Student: The site on this HPr-rel-A system PqqD family peptide chaperone mixes exposed hydrocarbon with acidic and basic side chains. How can an antibody Fv cover the greasy parts without stranding the charges?

The target sequence is MAPLPHFRAEPYAVHPVIATADDMTLLFHRASGETHLLAAPMPDMLELLGEAPDTAAGLTARLCDRLGIAVDEEAGTVVSHRLAELEAAGLVWRD

The starting Fv is VH: EVQLLESGGDLIQPGGSLRLSCAASGVTFDLSWASWVRQAPGKGLEWVSIIIPFKKTNYADSVKGRFTISRDNSKNTLYLQMHSLRAEDTAVYYCARIDNVSANFVWGKGTTVTVSS VL: DIVMTQSPSFLSASVGDRVTITCRASQGIGGFLAWYQQKPGKAPKLLIQAASILLSGVPSRFSGSGSGTEFTLTISSLQPEDFATYYCQQLKNFPWTFGQGTKVEIK

Folding the sequences together gives this model.
Amino acid sequence: MAPLPHFRAEPYAVHPVIATADDMTLLFHRASGETHLLAAPMPDMLELLGEAPDTAAGLTARLCDRLGIAVDEEAGTVVSHRLAELEAAGLVWRD
Amino acid sequence: EVQLLESGGDLIQPGGSLRLSCAASGVTFDLSWASWVRQAPGKGLEWVSIIIPFKKTNYADSVKGRFTISRDNSKNTLYLQMHSLRAEDTAVYYCARIDNVSANFVWGKGTTVTVSS
Amino acid sequence: DIVMTQSPSFLSASVGDRVTITCRASQGIGGFLAWYQQKPGKAPKLLIQAASILLSGVPSRFSGSGSGTEFTLTISSLQPEDFATYYCQQLKNFPWTFGQGTKVEIK
Repeated sequence: MAPLPHFRAEPYAVHPVIATADDMTLLFHRASGETHLLAAPMPDMLELLGEAPDTAAGLTARLCDRLGIAVDEEAGTVVSHRLAELEAAGLVWRD
Repeated sequence: EVQLLESGGDLIQPGGSLRLSCAASGVTFDLSWASWVRQAPGKGLEWVSIIIPFKKTNYADSVKGRFTISRDNSKNTLYLQMHSLRAEDTAVYYCARIDNVSANFVWGKGTTVTVSS
Repeated sequence: DIVMTQSPSFLSASVGDRVTITCRASQGIGGFLAWYQQKPGKAPKLLIQAASILLSGVPSRFSGSGSGTEFTLTISSLQPEDFATYYCQQLKNFPWTFGQGTKVEIK
């Protein structure tokens, strides 16, 4: 079985965070020159991946720990779907 | 092609209950942000409720304790359960889903609730 | 709750006019403001997100500006299809309140 892919993001500090709201972040992506309005939990996911790359399962565990919630199938599904969306936007990539 | 279709709007007496449904096609409610917004006849838009990942919900003060937002992922359907209906709840009710990253809102066509004796 | 106040509530204009609608928040909302267009009998359509980001498919004559508490929607040259009601909505804090609307009608 091939090793599970690791997802990566630039260190979060390199992105100008223009503003934050209760559950959204307005973020400038320097490489693309685009501004993104990111819904939770995407900002936390980017921050965690910027600290260290991880598999989807590893990221799910770290996200749930940060949010103070139990790891379950729903959390894994949220992370997997959001990773695909972030990857399509160029904010995340895999090995 | 993304489409949201609301249903369950009806004429009902004050104090009654209704459940609105919003079925999605071409997109999933699968743990996305989804919201209800209403518009009374001849009036402006009023945000009603939202459900976000990890079953977090929030409500406008005017409906707290009376309305419950929920989602059934197996049916790709958003719900608004309404109890203790009042005349001021009379409105067209729209569902909306956020498209993550772009933060675009996809809106349904609305379903009409009329609360009258 | 954050109160959103639009001005004017009603605006009469001719095709080709430059139209400016303002939206004021009762407290700072950063750039977390959306603009919608609504025609009678139709669902609202999002035009601008995050105060100034024009959504795909929205004509370039629409633009948004502002931050903090004061925001504007500008239509540089009004077209027949732009006669509608426009709403702002803050997305900074729940509840996500709307402005009362600005109806733009033909003069």

Tutor: Substitutions let us probe that, each round building on the parent sequence, the best design so far. Structures and outcomes alike come from computation, with no assay behind them. H: and L: mark the binder's heavy and light chains, target residues have no prefix, and numbering is sequential along each chain.

Student: Take H:I52R, H:N100D and L:F32L. H:I52 grazes D23, H:N100 meets M42 and R82 and hydrogen-bonds to E85, and L:F32 covers A19 to A21, M24 to L26 and L37.

Tutor: Predicted binding is about the same, so the parent sequence stays. The arginine forms a salt bridge with D23, but the aspartate only brushes E85 and the leucine keeps just A19 and A21. Gain and losses may cancel.

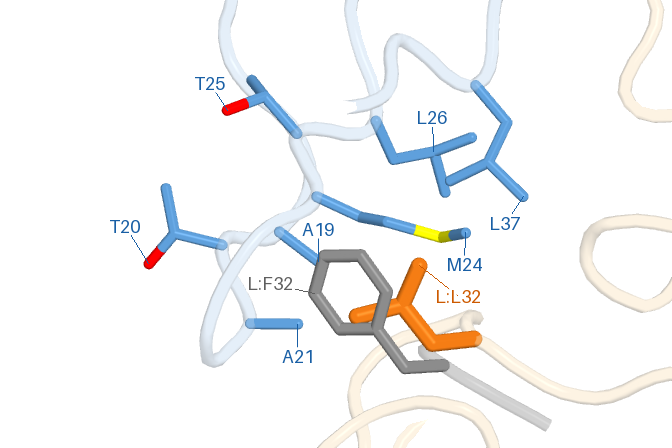
L:F32L beside A19, A21, M24 and L37, with the old side chain gray, the new one orange and target residues blue. In every panel, a dashed line is a polar contact in that particular model; the text counts only contacts that most of the models share.

Student: What about H:I98T, where the isoleucine skims M24, with L:F32W on that broad patch?

Tutor: This pair is predicted to impair binding and is dropped. Tryptophan covers the same patch and hydrogen-bonds to the T20 backbone, while threonine makes no lasting contact and L:Q49 leaves L37. These contacts don't clearly explain the decline.

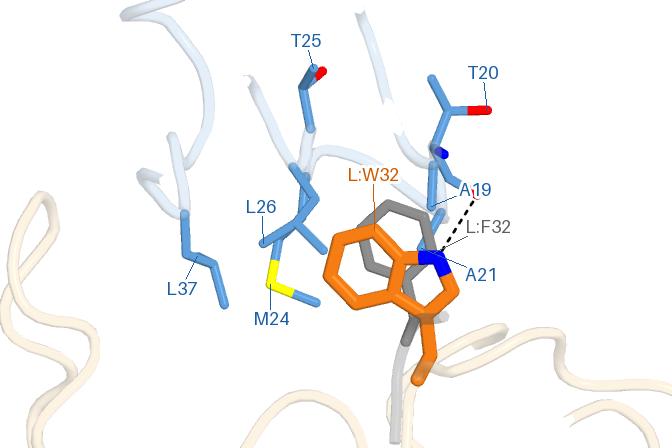
L:F32W with A19, T20, M24, L26 and L37.

Student: And L:F32Y on the same patch, with L:W96F, where the tryptophan rests on M24?

Tutor: The design is less likely to bind, by the model, so neither is kept. Tyrosine hydrogen-bonds to the L26 backbone but gives up A19 and T20, and phenylalanine loses M24. Thinner nonpolar cover could be the cost.

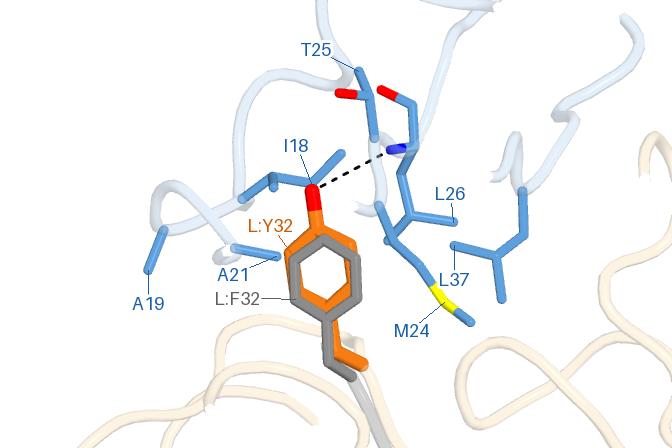
L:F32Y among A19, A21, M24, L26 and L37.

Student: H:D30 hydrogen-bonds to H81. H:F54 nestles among P41, L67, I69, A75 and V78, its backbone bonded to E74. What do H:D30L and H:F54Y do?

Tutor: They are predicted to impair binding and are discarded. Leucine trades H81 for E74, and tyrosine retains only L67. A hydroxyl may sit poorly in that hydrophobic pocket, though the lost H81 bond could also matter.

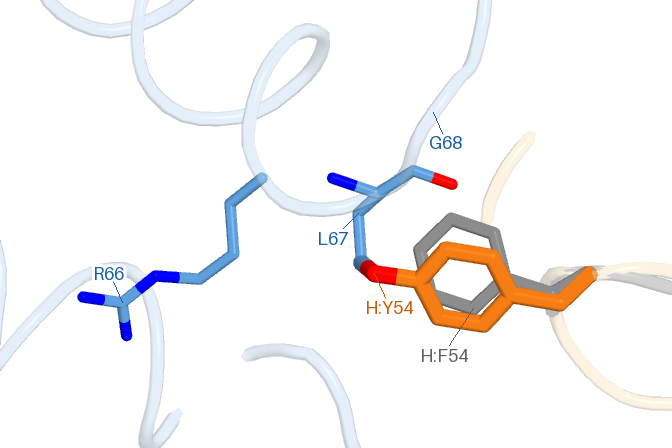
H:F54Y near R66, L67 and G68, with the old binder laid onto the new pose.

Student: Consider H:W33L and H:P53V. The tryptophan spans D23, M24, A39 and A40, bonding to the A40 backbone, and the proline touches V78.

Tutor: The model finds binding about as likely, and the parent sequence stands. Leucine loses the hydrogen bond and most packing, whereas valine adds P41, perhaps compensating.

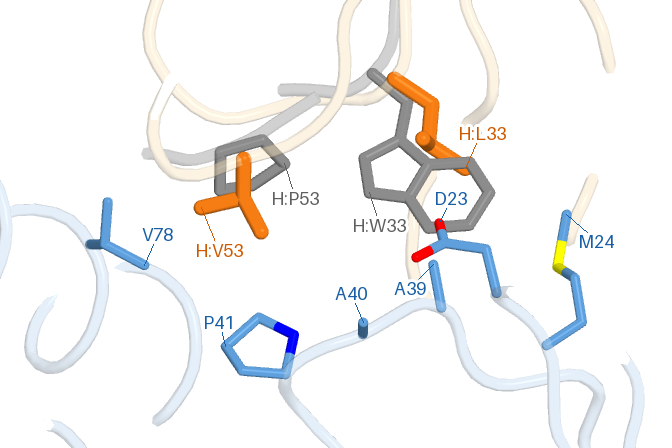
H:W33L and H:P53V with D23, M24, A39, A40, P41 and V78.

Student: How about H:F54H in the pocket, with L:N93K, where the asparagine hydrogen-bonds to D22?

Tutor: That design is far less likely to bind, by the model, and is set aside. No reliable pose emerges, so there are no contacts to read. Polar histidine plausibly suits the pocket badly, but the lysine may share the blame.

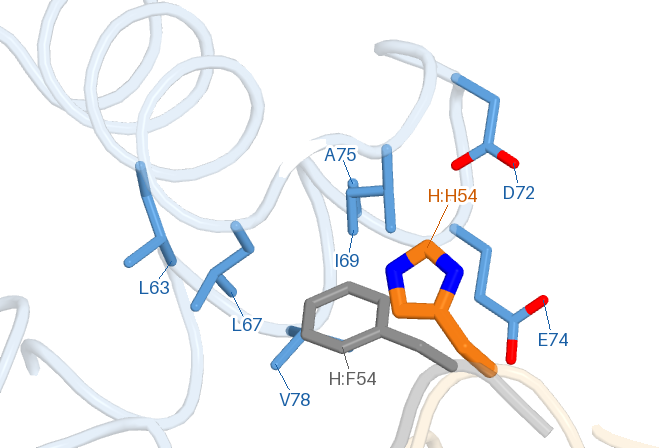
H:F54H with L63, L67, I69, A75 and V78.

Student: H:L31 lies along E74, T77 and V78. What if H:L31N accompanies H:N100Y, at the position facing M42, R82 and E85?

Tutor: Predicted binding hardly moves, and neither is adopted. The new asparagine just grazes V78 and R82, while tyrosine turns to M24 and L37. Its packing may offset what the leucine supplied.

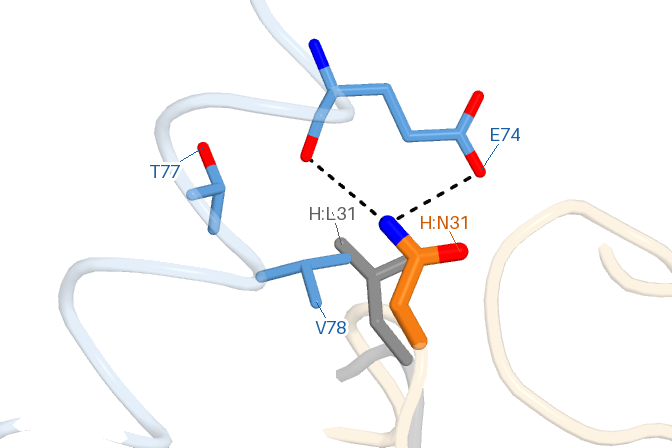
H:L31N beside E74, T77 and V78.

Student: Now H:S32F, L:A50Y and L:F94M. The serine brushes R82, the alanine touches L26, and the L:F94 backbone bonds to D22.

Tutor: Together they leave predicted binding about level, so the parent sequence remains. H:F32 takes over E74 and V78 as H:L31 lets go, tyrosine adds A19, and methionine loses the D22 bond. H:D30 pairs with R82, and H:R97 with E85, though close to the like-charged R82. Contacts seem more redistributed than improved.

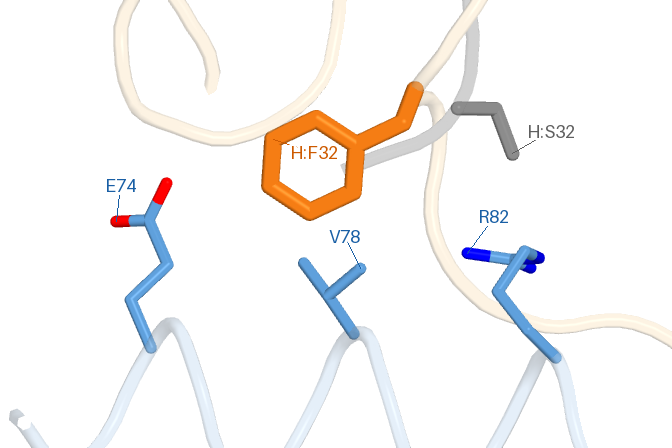
H:S32F with E74, V78 and R82.

Student: And H:S32R with L:F94S, at those same positions near R82 and D22?

Tutor: The design is about as likely to bind, by the model, and isn't retained. Arginine bridges to E85 but sits near R82, so attraction and repulsion may balance. The serine only skims D22.

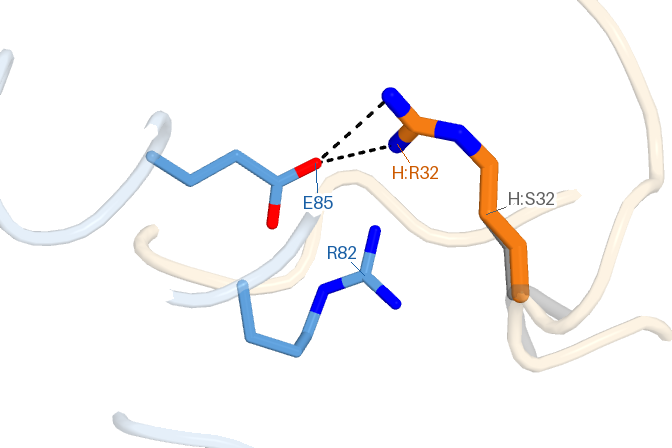
H:S32R near R82 and E85.

Student: What of H:L31F and H:V101I? The leucine lies on E74, T77 and V78, the valine on L38, M42 and E85.

Tutor: These are predicted to improve binding, and both enter the parent sequence. Phenylalanine keeps the same partners, while isoleucine adds H36, L86 and a backbone hydrogen bond with L37. The H:N100 backbone also bonds to A39. Larger nonpolar side chains probably fit more snugly, though neither earns the credit alone.

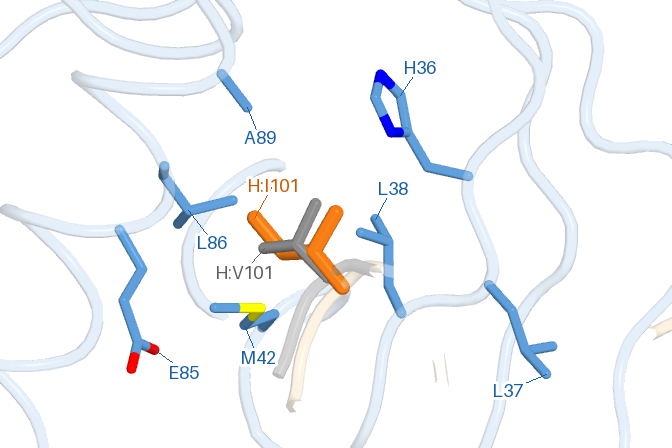
H:V101I among H36, L37, L38, M42, E85 and L86.

Student: Next, H:I98L, H:N100H and L:N93S. H:I98 now has no lasting contact, H:N100 meets M42 and R82 and bonds to A39 and E85, and L:N93 bonds to D22.

Tutor: The result is more likely to bind, by the model, so all three carry forward. Histidine lies against M42, R82 and E85, leucine grazes A39, and serine only brushes D22. The ring may suit that mixed surface, but hydrogen bonds disappear and H:I101 loses H36, L37 and L38, so the contacts explain the gain poorly.

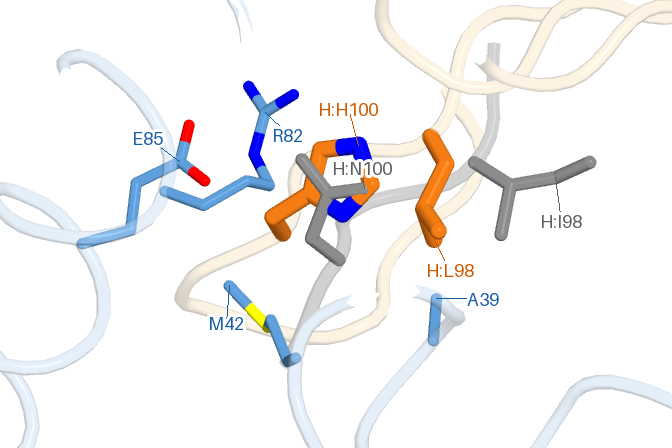
H:N100H and H:I98L with A39, M42, R82 and E85.

Student: Suppose we combine H:P53N, H:F54P and L:F32Y, changing the residues on V78, in the pocket and over the A19 patch.

Tutor: That is predicted to impair binding severely, and it is rejected. The pose shifts: neither new heavy-chain residue holds the target, H:W33 leaves A40, and tyrosine slides toward V17 and I18. Emptying the pocket probably removes an anchor.

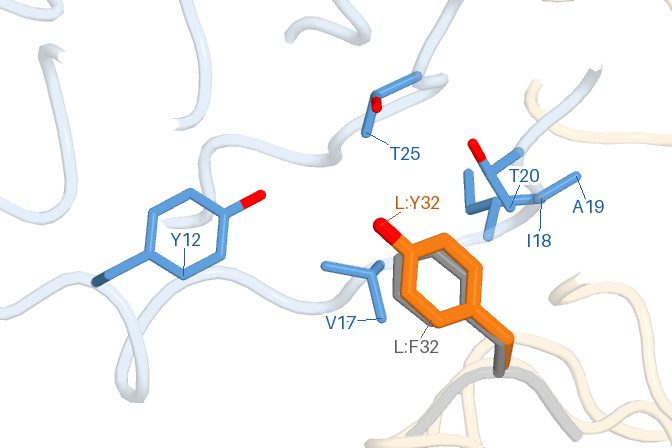
L:F32Y near V17, I18, A19, T20 and T25, with the old binder laid onto the new pose.

Student: What happens with H:S32Y and H:S102E? The first serine grazes R82, and the second has no stable contact.

Tutor: By the model, binding becomes less likely, so the parent sequence holds. Tyrosine merely skims R82 and E85, and glutamate finds no partner. Neighbors rearrange, with H:F31 exchanging E74 for H81 and H:H100 exchanging E85 for A39, but the cause is unclear.

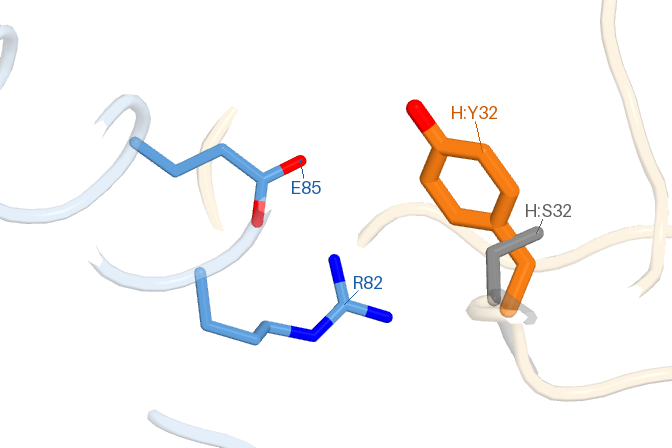
H:S32Y beside R82 and E85.

Student: Try H:F54W in the pocket with L:K92L. The lysine rests on A21 and hydrogen-bonds to the T20 and D22 backbones.

Tutor: The pair is predicted to impair binding and goes no further. Tryptophan keeps the pocket contacts and adds packing on E74, while leucine loses the T20 bond. That loss, or crowding by the larger ring, could be responsible.

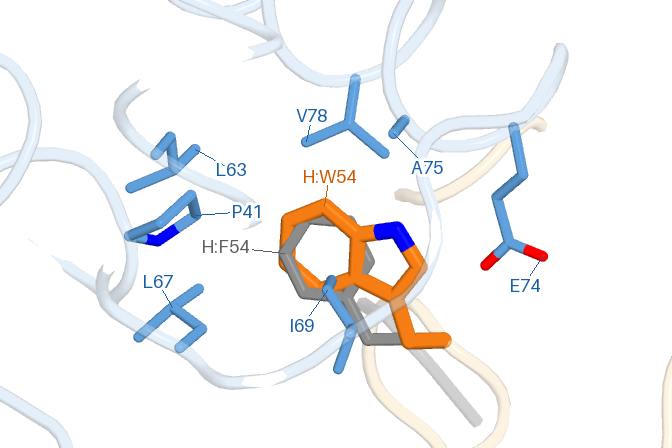
H:F54W among P41, L63, L67, I69, E74, A75 and V78.

Student: And H:I52K with H:P53D, where isoleucine grazes D23 and proline touches V78?

Tutor: They make the design more likely to bind, by the model, and join the parent sequence. Lysine forms a salt bridge with D23, and aspartate forms one with R82 while touching P41 and V78. The unchanged H:K55 now pairs with E74, although H:F54 loses its backbone bond there. Complementary charges around the pocket seem the likely reason.

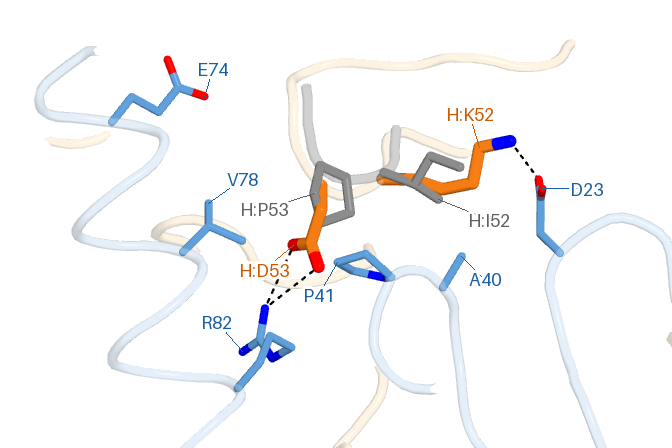
H:P53D and H:I52K with D23, P41, E74, V78 and R82.

Student: What about H:F31D, H:K55G and H:L98I? H:F31 covers E74, T77 and V78 and bonds through its backbone to R82, H:K55 pairs with E74, and H:L98 skims A39.

Tutor: Predicted binding is little changed, and none is kept. Aspartate retains V78 but sits near the like-charged E74, while glycine and isoleucine make no lasting contact. New backbone bonds, from H:D30 to H81 and R82 and from H:H100 to A39, may compensate.

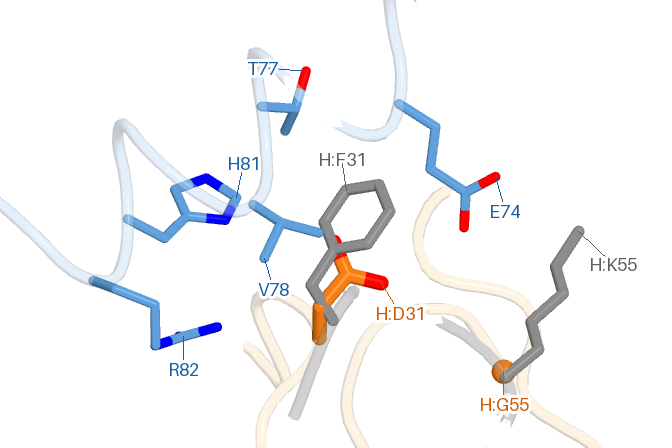
H:F31D and H:K55G with E74, T77, V78, H81 and R82.

Student: How do L:F32S and L:L91M fare? The ring covers its broad patch, and the leucine touches M24.

Tutor: The design is much less likely to bind, by the model, and is dropped. Methionine still touches M24, but serine only brushes A21, and L:W96 loses M24. Uncovering the patch is the probable cause: leucine, tolerated there in another combination, at least offers a nonpolar surface.

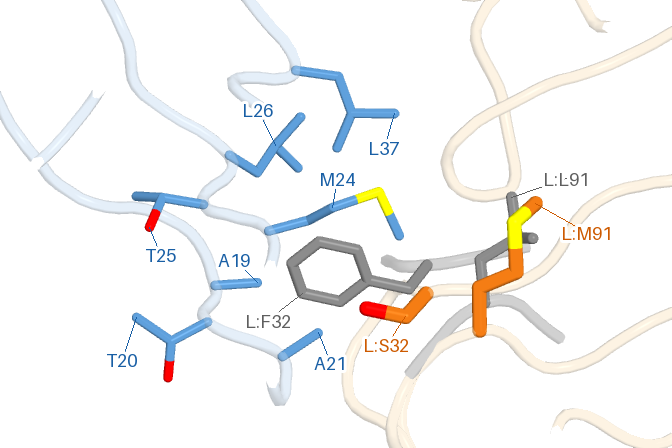
L:F32S and L:L91M with A19, A21, M24, L26 and L37.

Student: Take H:K52H, H:K55R and L:F94K. The lysines pair with D23 and E74 respectively, and L:F94 lies on D22 and D23, its backbone bonded to D22.

Tutor: No clear change in binding is predicted, so the parent sequence stays. Histidine hydrogen-bonds to D23, arginine preserves the E74 salt bridge, and L:K94 takes up the one with D23. Both acids still have partners, which may explain the tie.

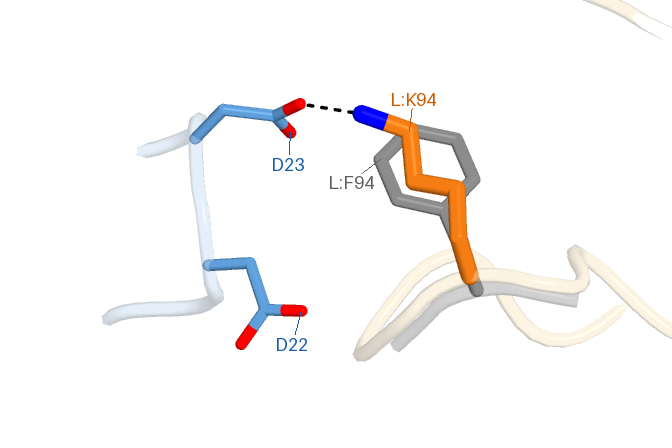
L:F94K beside D22 and D23.

Student: Which design comes out best overall?

Tutor: The one carrying H:L31F, H:I52K, H:P53D, H:I98L, H:N100H, H:V101I and L:N93S. By the model, it is far more likely to bind than the start, and its predicted interface is confident.

Its sequence is VH: EVQLLESGGDLIQPGGSLRLSCAASGVTFDFSWASWVRQAPGKGLEWVSIIKDFKKTNYADSVKGRFTISRDNSKNTLYLQMHSLRAEDTAVYYCARLDHISANFVWGKGTTVTVSS VL: DIVMTQSPSFLSASVGDRVTITCRASQGIGGFLAWYQQKPGKAPKLLIQAASILLSGVPSRFSGSGSGTEFTLTISSLQPEDFATYYCQQLKSFPWTFGQGTKVEIK

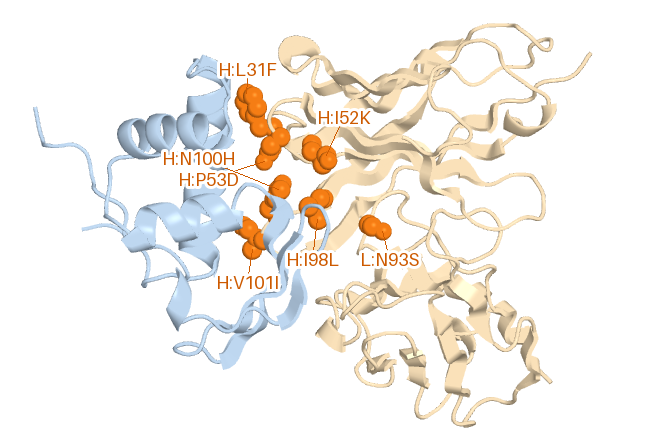
The whole final complex, with the target pale blue, the binder pale orange and side chains that differ from the start as orange spheres.

Student: So what does this target want from a binder?

Tutor: The predictions favor two phenylalanine anchors: H:F54 in the pocket of P41, L63, L67, I69, A75 and V78, and L:F32 across A19 to A21, M24 to L26 and L37. Every design that replaces H:F54, or puts serine, tyrosine or tryptophan at L:32, is predicted to bind less well, though always with other substitutions present.

Around these anchors, they favor complementary charge: H:K52 for D23, H:D53 for R82 and H:K55 for E74, with L:K92 bonding to the T20 backbone. H:F31 and H:W33 supply aromatic cover but appear replaceable in some combinations, while H:H100 and the nonpolar H:I101 lie against E85.

They argue against small or polar residues at the anchors, and against assuming that a bigger ring or an extra hydrogen bond helps. Near R82 and E85, watch for a charge that attracts one neighbor while repelling the other.